A leucine on a loop, its oily side chain set among polar and charged neighbours, was the most distinctive residue of this site. It belonged to the target, a DUF1488 domain-containing protein from Burkholderiaceae, possibly represented here by a single domain. Every structure and outcome that follows was predicted by computation, and none came from a binding measurement.

The target sequence: MEDSLLLEGNGYYCHCSVFEVKPGAWEASVLFERKSDHATGKTLIDGKRHKLSATFASRDEAMQAVSKYALDHAARDDTGL

The starting design, a minibinder of 78 residues: NNNGVIRHARIKDDRGNVYPVAYMVVRVGGRIFLIADVELPKDRVVRARVQIKERQVTLPAILAILKDTVNEVVREFQ

The two are predicted to dock like this:
């Protein structure tokens, strides 16, 4: 099962995803994209995925963790883009 | 108002290299788009948005478009 959330900060789109890899174990990742690439109308949008190393007991815990991670890293320009 | 279902394929470029692609078809304002995330090495992902026609909403046509898309991504980003 997978769930997602779109956040933005500091000129990035942050596509957060959480997914249950087995009952009671959730993983999370975020795909960063530059908002400026979207604004200039590029048909191919460069992105960088960060996978969190932790697993989480619930969907809500996974989403909270990756949301905080995404906004923190975007704010520091620590996205890899 | 995205009503597409995310699907997955493994797409071979012209040189024989295989790339995972997550894709979906979305309908917006009477237009149809194929949205594809092409996965590259080192956690890089290139998202493509391709406007398509209703007659192209078939698996064979979509796979052909994905192949062209992967070749374009490889030329631009590798």
């Amino acid at each position: 099962m997978e769930d997602s959330l779109l956040l933005e900060g500091n000129g990035y789109y942050c596509h957060c995803s959480v997914f249950e890899v087995k009952p009671g174990a959730w993983e999370a990742s975020v795909l960063f994209e530059r908002k400026s690439d979207h604004a200039t109308g590029k048909t191919l949008i460069d992105g960088k995925r960060h996978k969190l190393s932790a697993t989480f007991a619930s969907r809500d815990e996974a989403m909270q963790a990756v949301s905080k991670y995404a906004l923190d890293h975007a704010a520091r320009d620590d996205t890899g883009l | 108002n995205n009503n597409g279902v995310i699907r997955h394929a493994r797409i071979k470029d012209d040189r024989g290299n295989v790339y995972p692609v997550a894709y979906m078809v979305v309908r917006v304002g009477g237009r149809i788009f194929l949205i594809a995330d092409v996965e590259l090495p080192k956690d890089r992902v290139v998202r493509a948005r391709v406007q398509i026609k209703e007659r192209q909403v078939t698996l064979p046509a979509i796979l052909a478009i994905l192949k062209d898309t992967v070749n374009e991504v490889v030329r631009e980003f590798q």

That leucine was the target's Leu44, and the binder's Val46, Glu72, Val73 and Phe77 gathered around it. Next to it, the binder's fourth strand paired with the target strand running from Ile45 to Arg49. The binder's Glu39 and Arg44 formed salt bridges with the target's Arg49 and Asp46, respectively.

Each mutant was made from the best design so far, the working design, and compared with it. All changes were in the binder.

## Mutant 1

Changing phenylalanine 77 to histidine was predicted to be severely harmful. The phenylalanine, on the binder's helix, had rested against the target's Leu44 and Asp46, whereas the mutant could not be placed on the target with confidence. A smaller, more polar ring probably made a poor cover for the leucine.

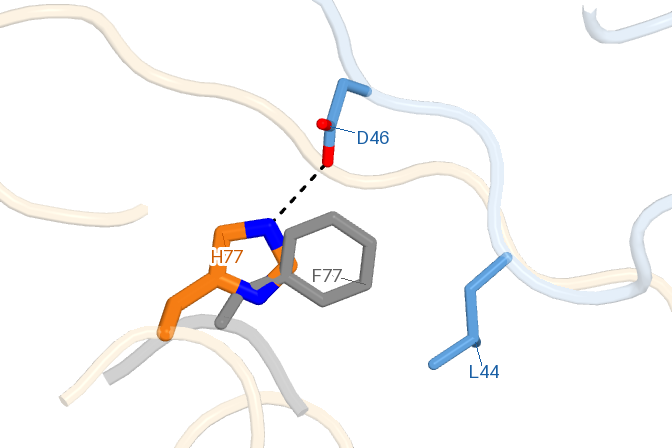
Phenylalanine 77 to histidine near the target's Leu44 and Asp46, with the old side chain in gray, the new one in orange and target residues in blue. Here and below, any dashes link polar atoms that lie close in one sampled model; a bond that most other predictions lack is treated as absent in the text.

## Mutant 2

Alanine 48 to proline, together with phenylalanine 77 to proline, was predicted to be highly damaging. The alanine had grazed the target's Thr43 and Leu44, and the phenylalanine had covered Leu44. No reliable complex emerged. Proline lacks a backbone amide hydrogen and can disturb both strands and helices, so either change could have been responsible.

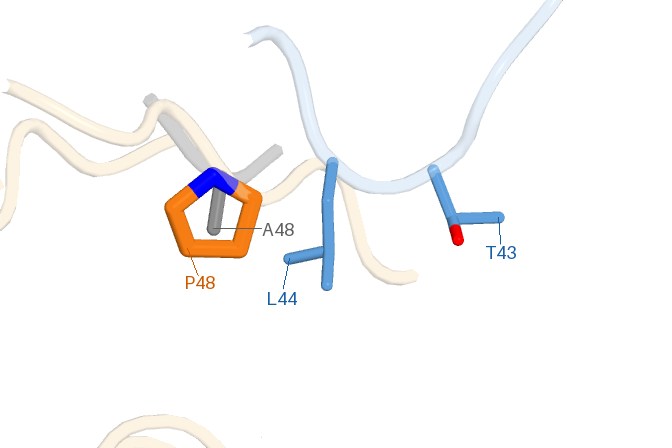
Alanine 48 to proline, with the target's Thr43 and Leu44.

## Mutant 3

Arginine 47 to serine was predicted to be helpful, and this mutant became the working design. Both residues, in the fourth strand, made a backbone hydrogen bond with the target's Ile45. The pairing thus survived with a much smaller side chain, but the contacts did not explain the gain.

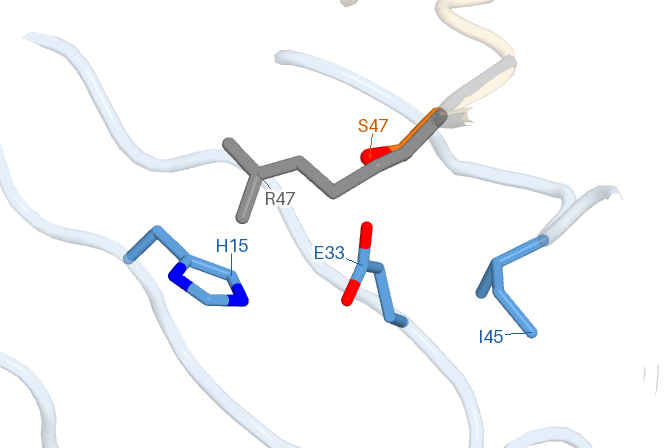
Arginine 47 to serine, with the target's His15, Glu33 and Ile45.

## Mutant 4

The prediction for arginine 49 to leucine was that it would be harmful. The backbone hydrogen bond to the target's Thr43 remained, and the binder's Ser47 even gained a hydrogen bond to the target's Glu33. With no lost contact to blame, the cause was unclear. Arginine stayed.

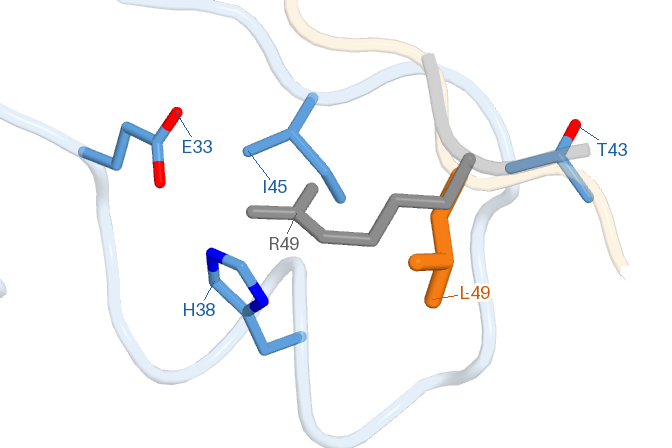
Arginine 49 to leucine, with the target's Glu33, His38, Thr43 and Ile45.

## Mutant 5

Glutamate 39 to serine and valine 73 to isoleucine were jointly predicted to be damaging. The glutamate's salt bridge with the target's Arg49 gave way to a faint touch, while isoleucine lay against the target's Leu44 as valine had. The missing charge or the extra bulk might have mattered, and neither change was kept.

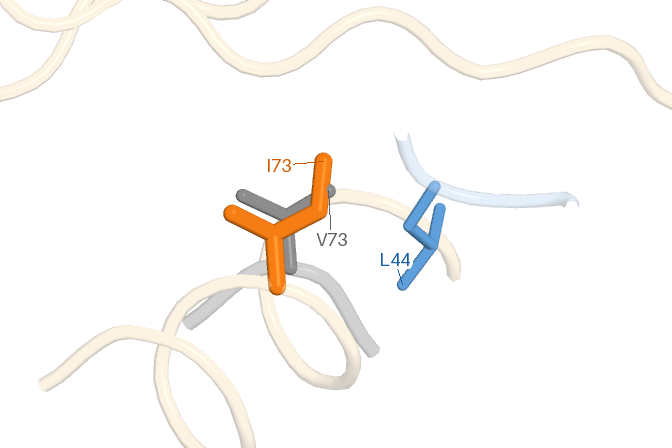
Valine 73 to isoleucine, with the target's Leu44.

## Mutant 6

Aspartate 37 to tryptophan, with lysine 42 to asparagine, was predicted to be advantageous, and both were carried forward. Tryptophan only brushed the target's Leu31, like the aspartate before it. Asparagine preserved a hydrogen bond, involving the backbone, to the target's Lys48, and the binder's Ser47 gained one to the target's Glu33. Removing a positive charge near Lys48 may have eased repulsion, though neither change was tested alone.

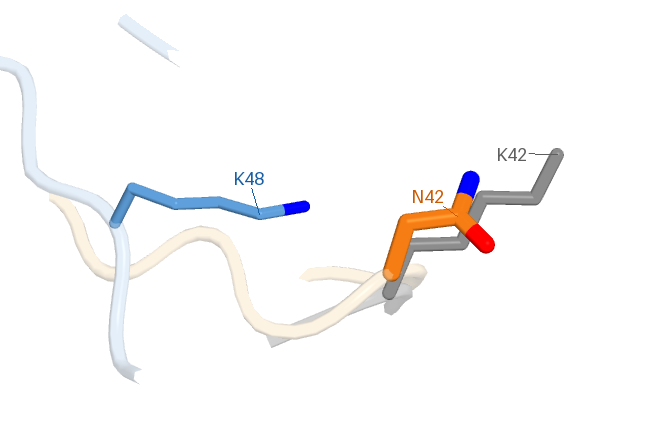
Lysine 42 to asparagine, with the target's Lys48.

## Mutant 7

Next came valine 46 to serine and glutamate 76 to proline, predicted to be very harmful. Both original residues had leaned on the target's Leu44, one from the strand and one from the helix, and the mutant had no dependable placement. Serine offered little nonpolar surface, and proline may have distorted the end of the helix.

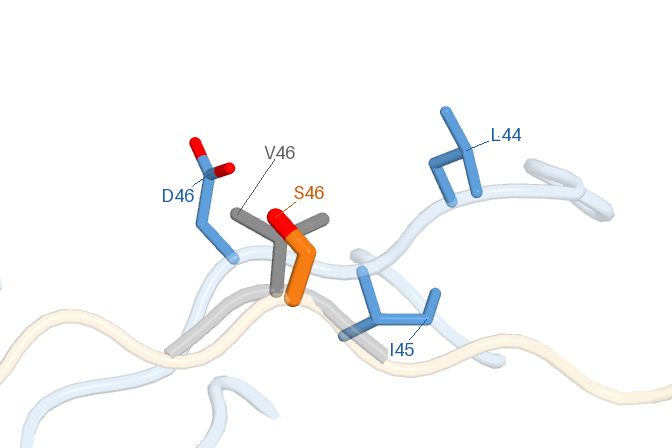
Valine 46 to serine, with the target's Leu44, Ile45 and Asp46.

## Mutant 8

Arginine 44 to histidine plus valine 45 to asparagine was predicted to be strongly damaging. Histidine touched the target's Lys48 but replaced the salt bridge to its Asp46 with a hydrogen bond. Asparagine kept the valine's contact with the target's Leu31 and backbone bond to Gly47, yet no longer lay against Arg49. Charge pairing and nonpolar packing both seemed to suffer.

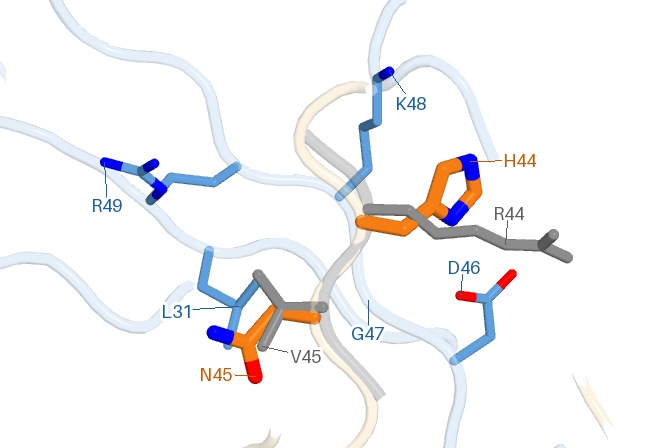
Valine 45 to asparagine and arginine 44 to histidine, with the target's Leu31, Asp46, Gly47, Lys48 and Arg49.

## Mutant 9

Glutamate 39 to isoleucine and glutamate 72 to glutamine were predicted to be harmless together, though they brought no gain and were not adopted. The salt bridge to the target's Arg49 vanished, glutamine made only glancing contact with its Leu44, and the binder's Glu76 also left that leucine. The bridge therefore looked dispensable, making its loss a less convincing explanation for mutant 5.

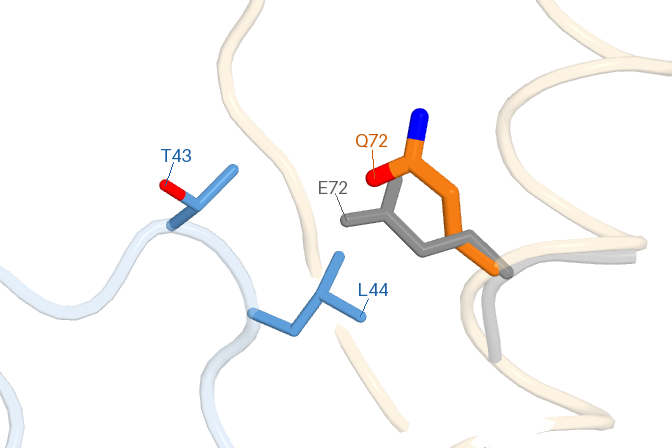
Glutamate 72 to glutamine, with the target's Thr43 and Leu44.

## Mutant 10

Combining arginine 44 to methionine with glutamate 76 to aspartate was predicted to be severely damaging. Methionine settled against the target's Lys48, with no charge to offer Asp46. The shorter aspartate scarcely reached the target's Leu44, and the binder's Phe77 lost its contacts with Leu44 and Asp46. As in mutant 8, losing this salt bridge accompanied a large setback, but again alongside another change.

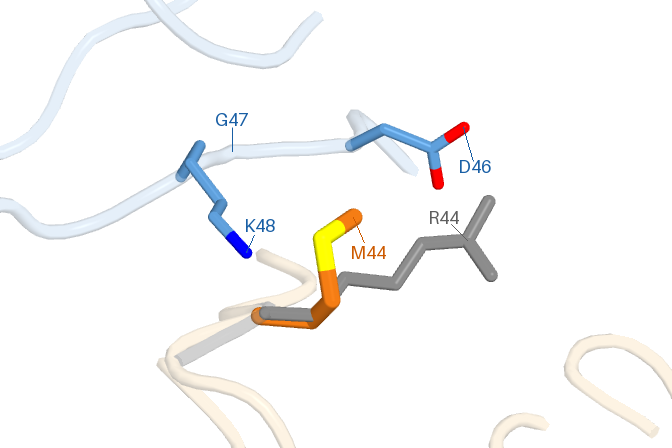
Arginine 44 to methionine, with the target's Asp46, Gly47 and Lys48.

## Mutant 11

Valine 45 to glutamate, paired with serine 47 to histidine, was predicted to be highly harmful. Glutamate traded the valine's packing on the target's Arg49 for a salt bridge, while still touching Leu31. Histidine retained the hydrogen bond to the target's Glu33 and added packing on Ile45, and the backbone pairing held. These contacts did not account for the decline, although placing a charge beside the nonpolar Leu31 may have been costly.

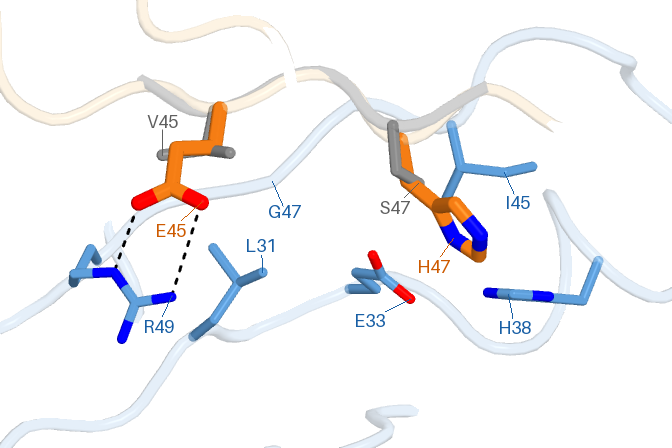
Valine 45 to glutamate and serine 47 to histidine, with the target's Leu31, Glu33, His38, Ile45, Gly47 and Arg49.

## Mutant 12

For glutamate 72 to valine with phenylalanine 77 to asparagine, the prediction was very damaging. Both new side chains fell back to marginal contact with the target's Leu44, and asparagine hardly met its Asp46. Since a similar retreat at position 72 had been tolerated in mutant 9, the missing aromatic ring was the likelier cause.

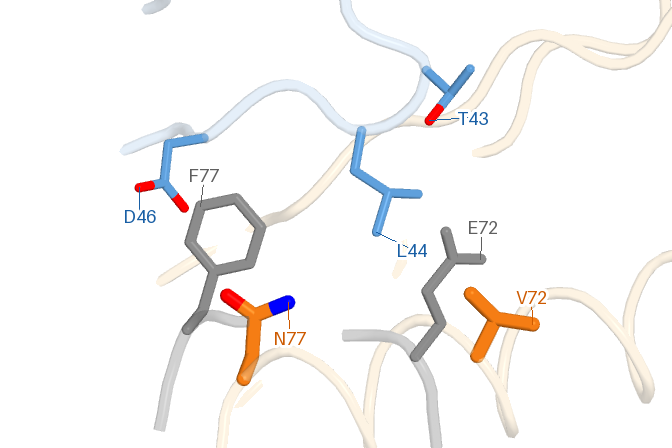
Phenylalanine 77 to asparagine and glutamate 72 to valine, with the target's Thr43, Leu44 and Asp46.

## Mutant 13

Asparagine 1 to serine and glutamate 72 to alanine were predicted to be helpful as a pair, and both entered the working design. Position 1 had no lasting contact with the target before or after, and alanine only skimmed the Leu44 that glutamate had rested on. Alanine's liking for helices might have contributed, but the contacts offered no explanation, and the credit could not be divided.

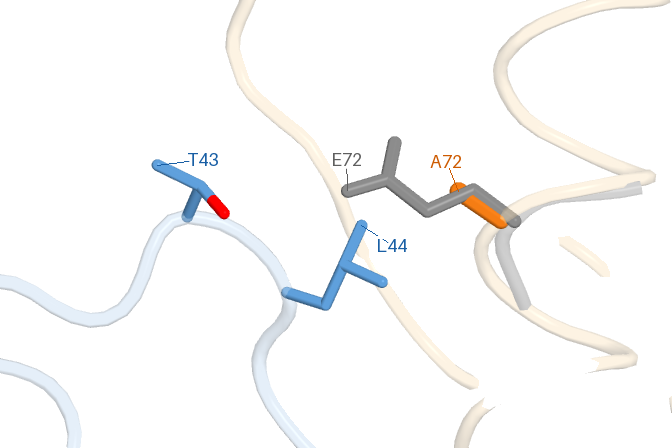
Glutamate 72 to alanine, with the target's Thr43 and Leu44.

## Mutant 14

Alanine 48 to proline, now on its own, was predicted to be severely harmful. Proline pressed more closely on the target's Leu44, and the binder's Arg49 gained a backbone hydrogen bond with the target's Thr43. However, the binder's Ser47 lost the target's Glu33, and its Val73 lost Leu44. The rigid ring probably shifted the strand and the helix packing nearby.

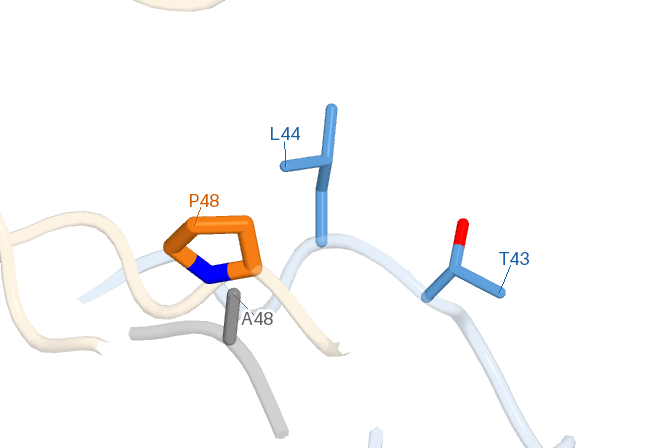
Alanine 48 to proline, with the target's Thr43 and Leu44.

## Mutant 15

Arginine 49 to lysine with phenylalanine 77 to isoleucine was predicted to be heavily damaging. Lysine, like arginine, just grazed the target's Thr43. Isoleucine held on to neither of the phenylalanine's target partners, Leu44 and Asp46. This suggested that position 77 needed reach and shape as well as oiliness, although the lysine could have contributed.

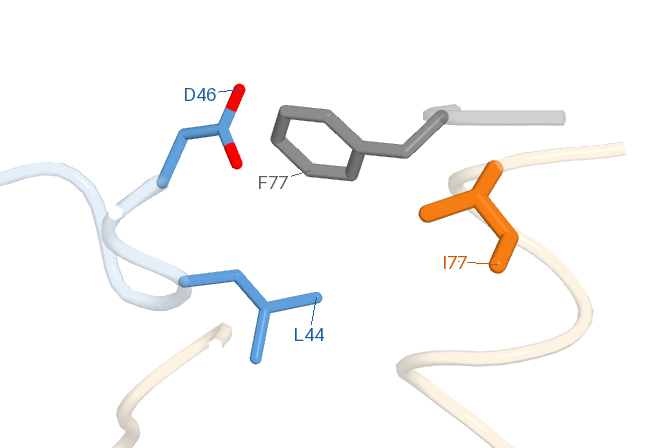
Phenylalanine 77 to isoleucine, with the target's Leu44 and Asp46.

## Mutant 16

Asparagine 42 to threonine and aspartate 43 to glutamate, both in a binder loop, were predicted to be harmful in combination. Threonine kept the hydrogen bond to the target's Lys48, and glutamate kept both the backbone bond and the packing with its Arg49. The unchanged contacts left the decline unexplained.

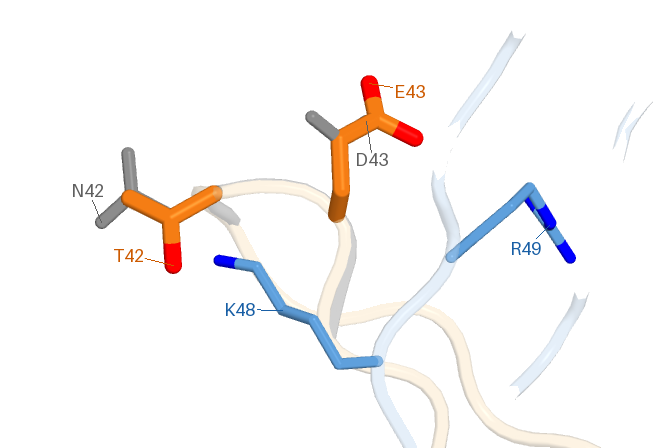
Aspartate 43 to glutamate and asparagine 42 to threonine, with the target's Lys48 and Arg49.

## Mutant 17

Returning serine 47 to arginine was predicted to be tolerated, without improvement, so serine stayed. Arginine turned the hydrogen bond with the target's Glu33 into a salt bridge, added a hydrogen bond to His15 and kept the backbone bond to Ile45. Serine's advantage in mutant 3 apparently depended on the surrounding design.

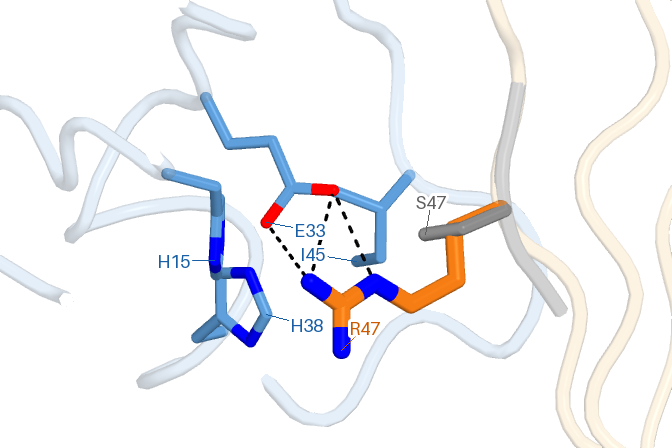
Serine 47 to arginine, with the target's His15, Glu33, His38 and Ile45.

## Mutant 18

Valine 45 to alanine alongside alanine 48 to methionine was predicted to be very harmful. The new alanine kept the target's Leu31 and Gly47 but lost Arg49. Methionine lay against the target's Thr43 and Leu44, while the binder's Val73 came away from that leucine, possibly crowded out. New contacts, from the binder's Trp37 to the target's Leu31 and Glu33 and from its His8 to the target's Glu2, did not compensate.

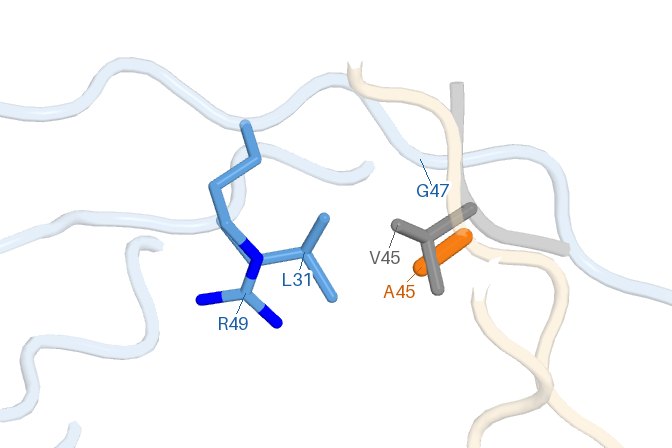
Valine 45 to alanine, with the target's Leu31, Gly47 and Arg49.

## Mutant 19

Aspartate 43 to glutamate alone was predicted to be harmless but no better, and was not kept. The longer side chain added a salt bridge to the existing backbone bond and packing with the target's Arg49. By inference, the trouble in mutant 16 came from the threonine or from the combination.

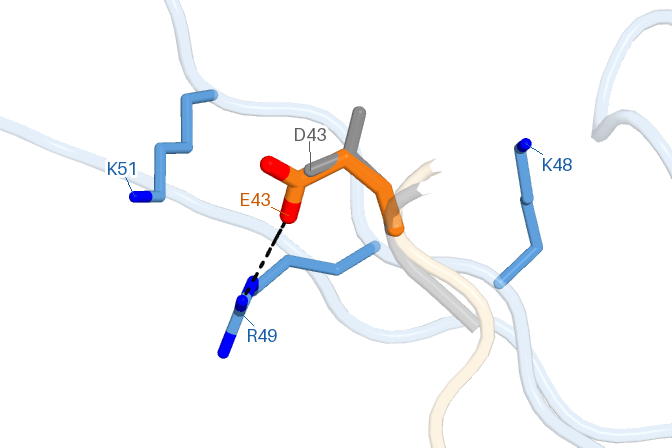
Aspartate 43 to glutamate, with the target's Lys48, Arg49 and Lys51.

## What the predictions favored

The best design overall was mutant 13, carrying asparagine 1 to serine, aspartate 37 to tryptophan, lysine 42 to asparagine, arginine 47 to serine and glutamate 72 to alanine. It was predicted to be far better than the start, with a confidently modelled interface.

Its sequence: SNNGVIRHARIKDDRGNVYPVAYMVVRVGGRIFLIAWVELPNDRVVSARVQIKERQVTLPAILAILKDTVNAVVREFQ

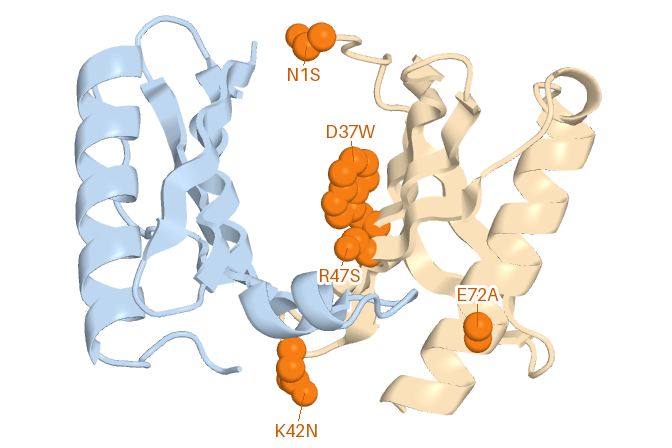
The final complex, with the target in pale blue, the binder in pale orange and side chains that differ from the start as orange spheres.

The predictions favored a binder that paired its backbone with the target's exposed strand, through binder positions 43, 45 and 47, and enclosed the target's Leu44 with Val46, Val73 and Phe77. Position 77 appeared to need a large, nonpolar aromatic ring, and position 48 did best as a small alanine.

Along the strand, they favored a positive Arg44 facing the target's Asp46 and a nonpolar Val45 against its Leu31 and Arg49, although both lessons came from paired changes. Binder position 47 accepted serine or arginine toward the target's Glu33, position 43 accepted either acid, and positions 42 and 49 did best as asparagine and arginine. Side-chain contacts from positions 39 and 72 seemed optional.

The things to avoid were proline in the pairing strand, polar or smaller replacements for the binder's Val45, Val46 and Phe77, and added bulk that displaced its Val73. Extra salt bridges brought no predicted gain by themselves, and the better designs preserved the strand pairing and the nonpolar cover over the target's Leu44.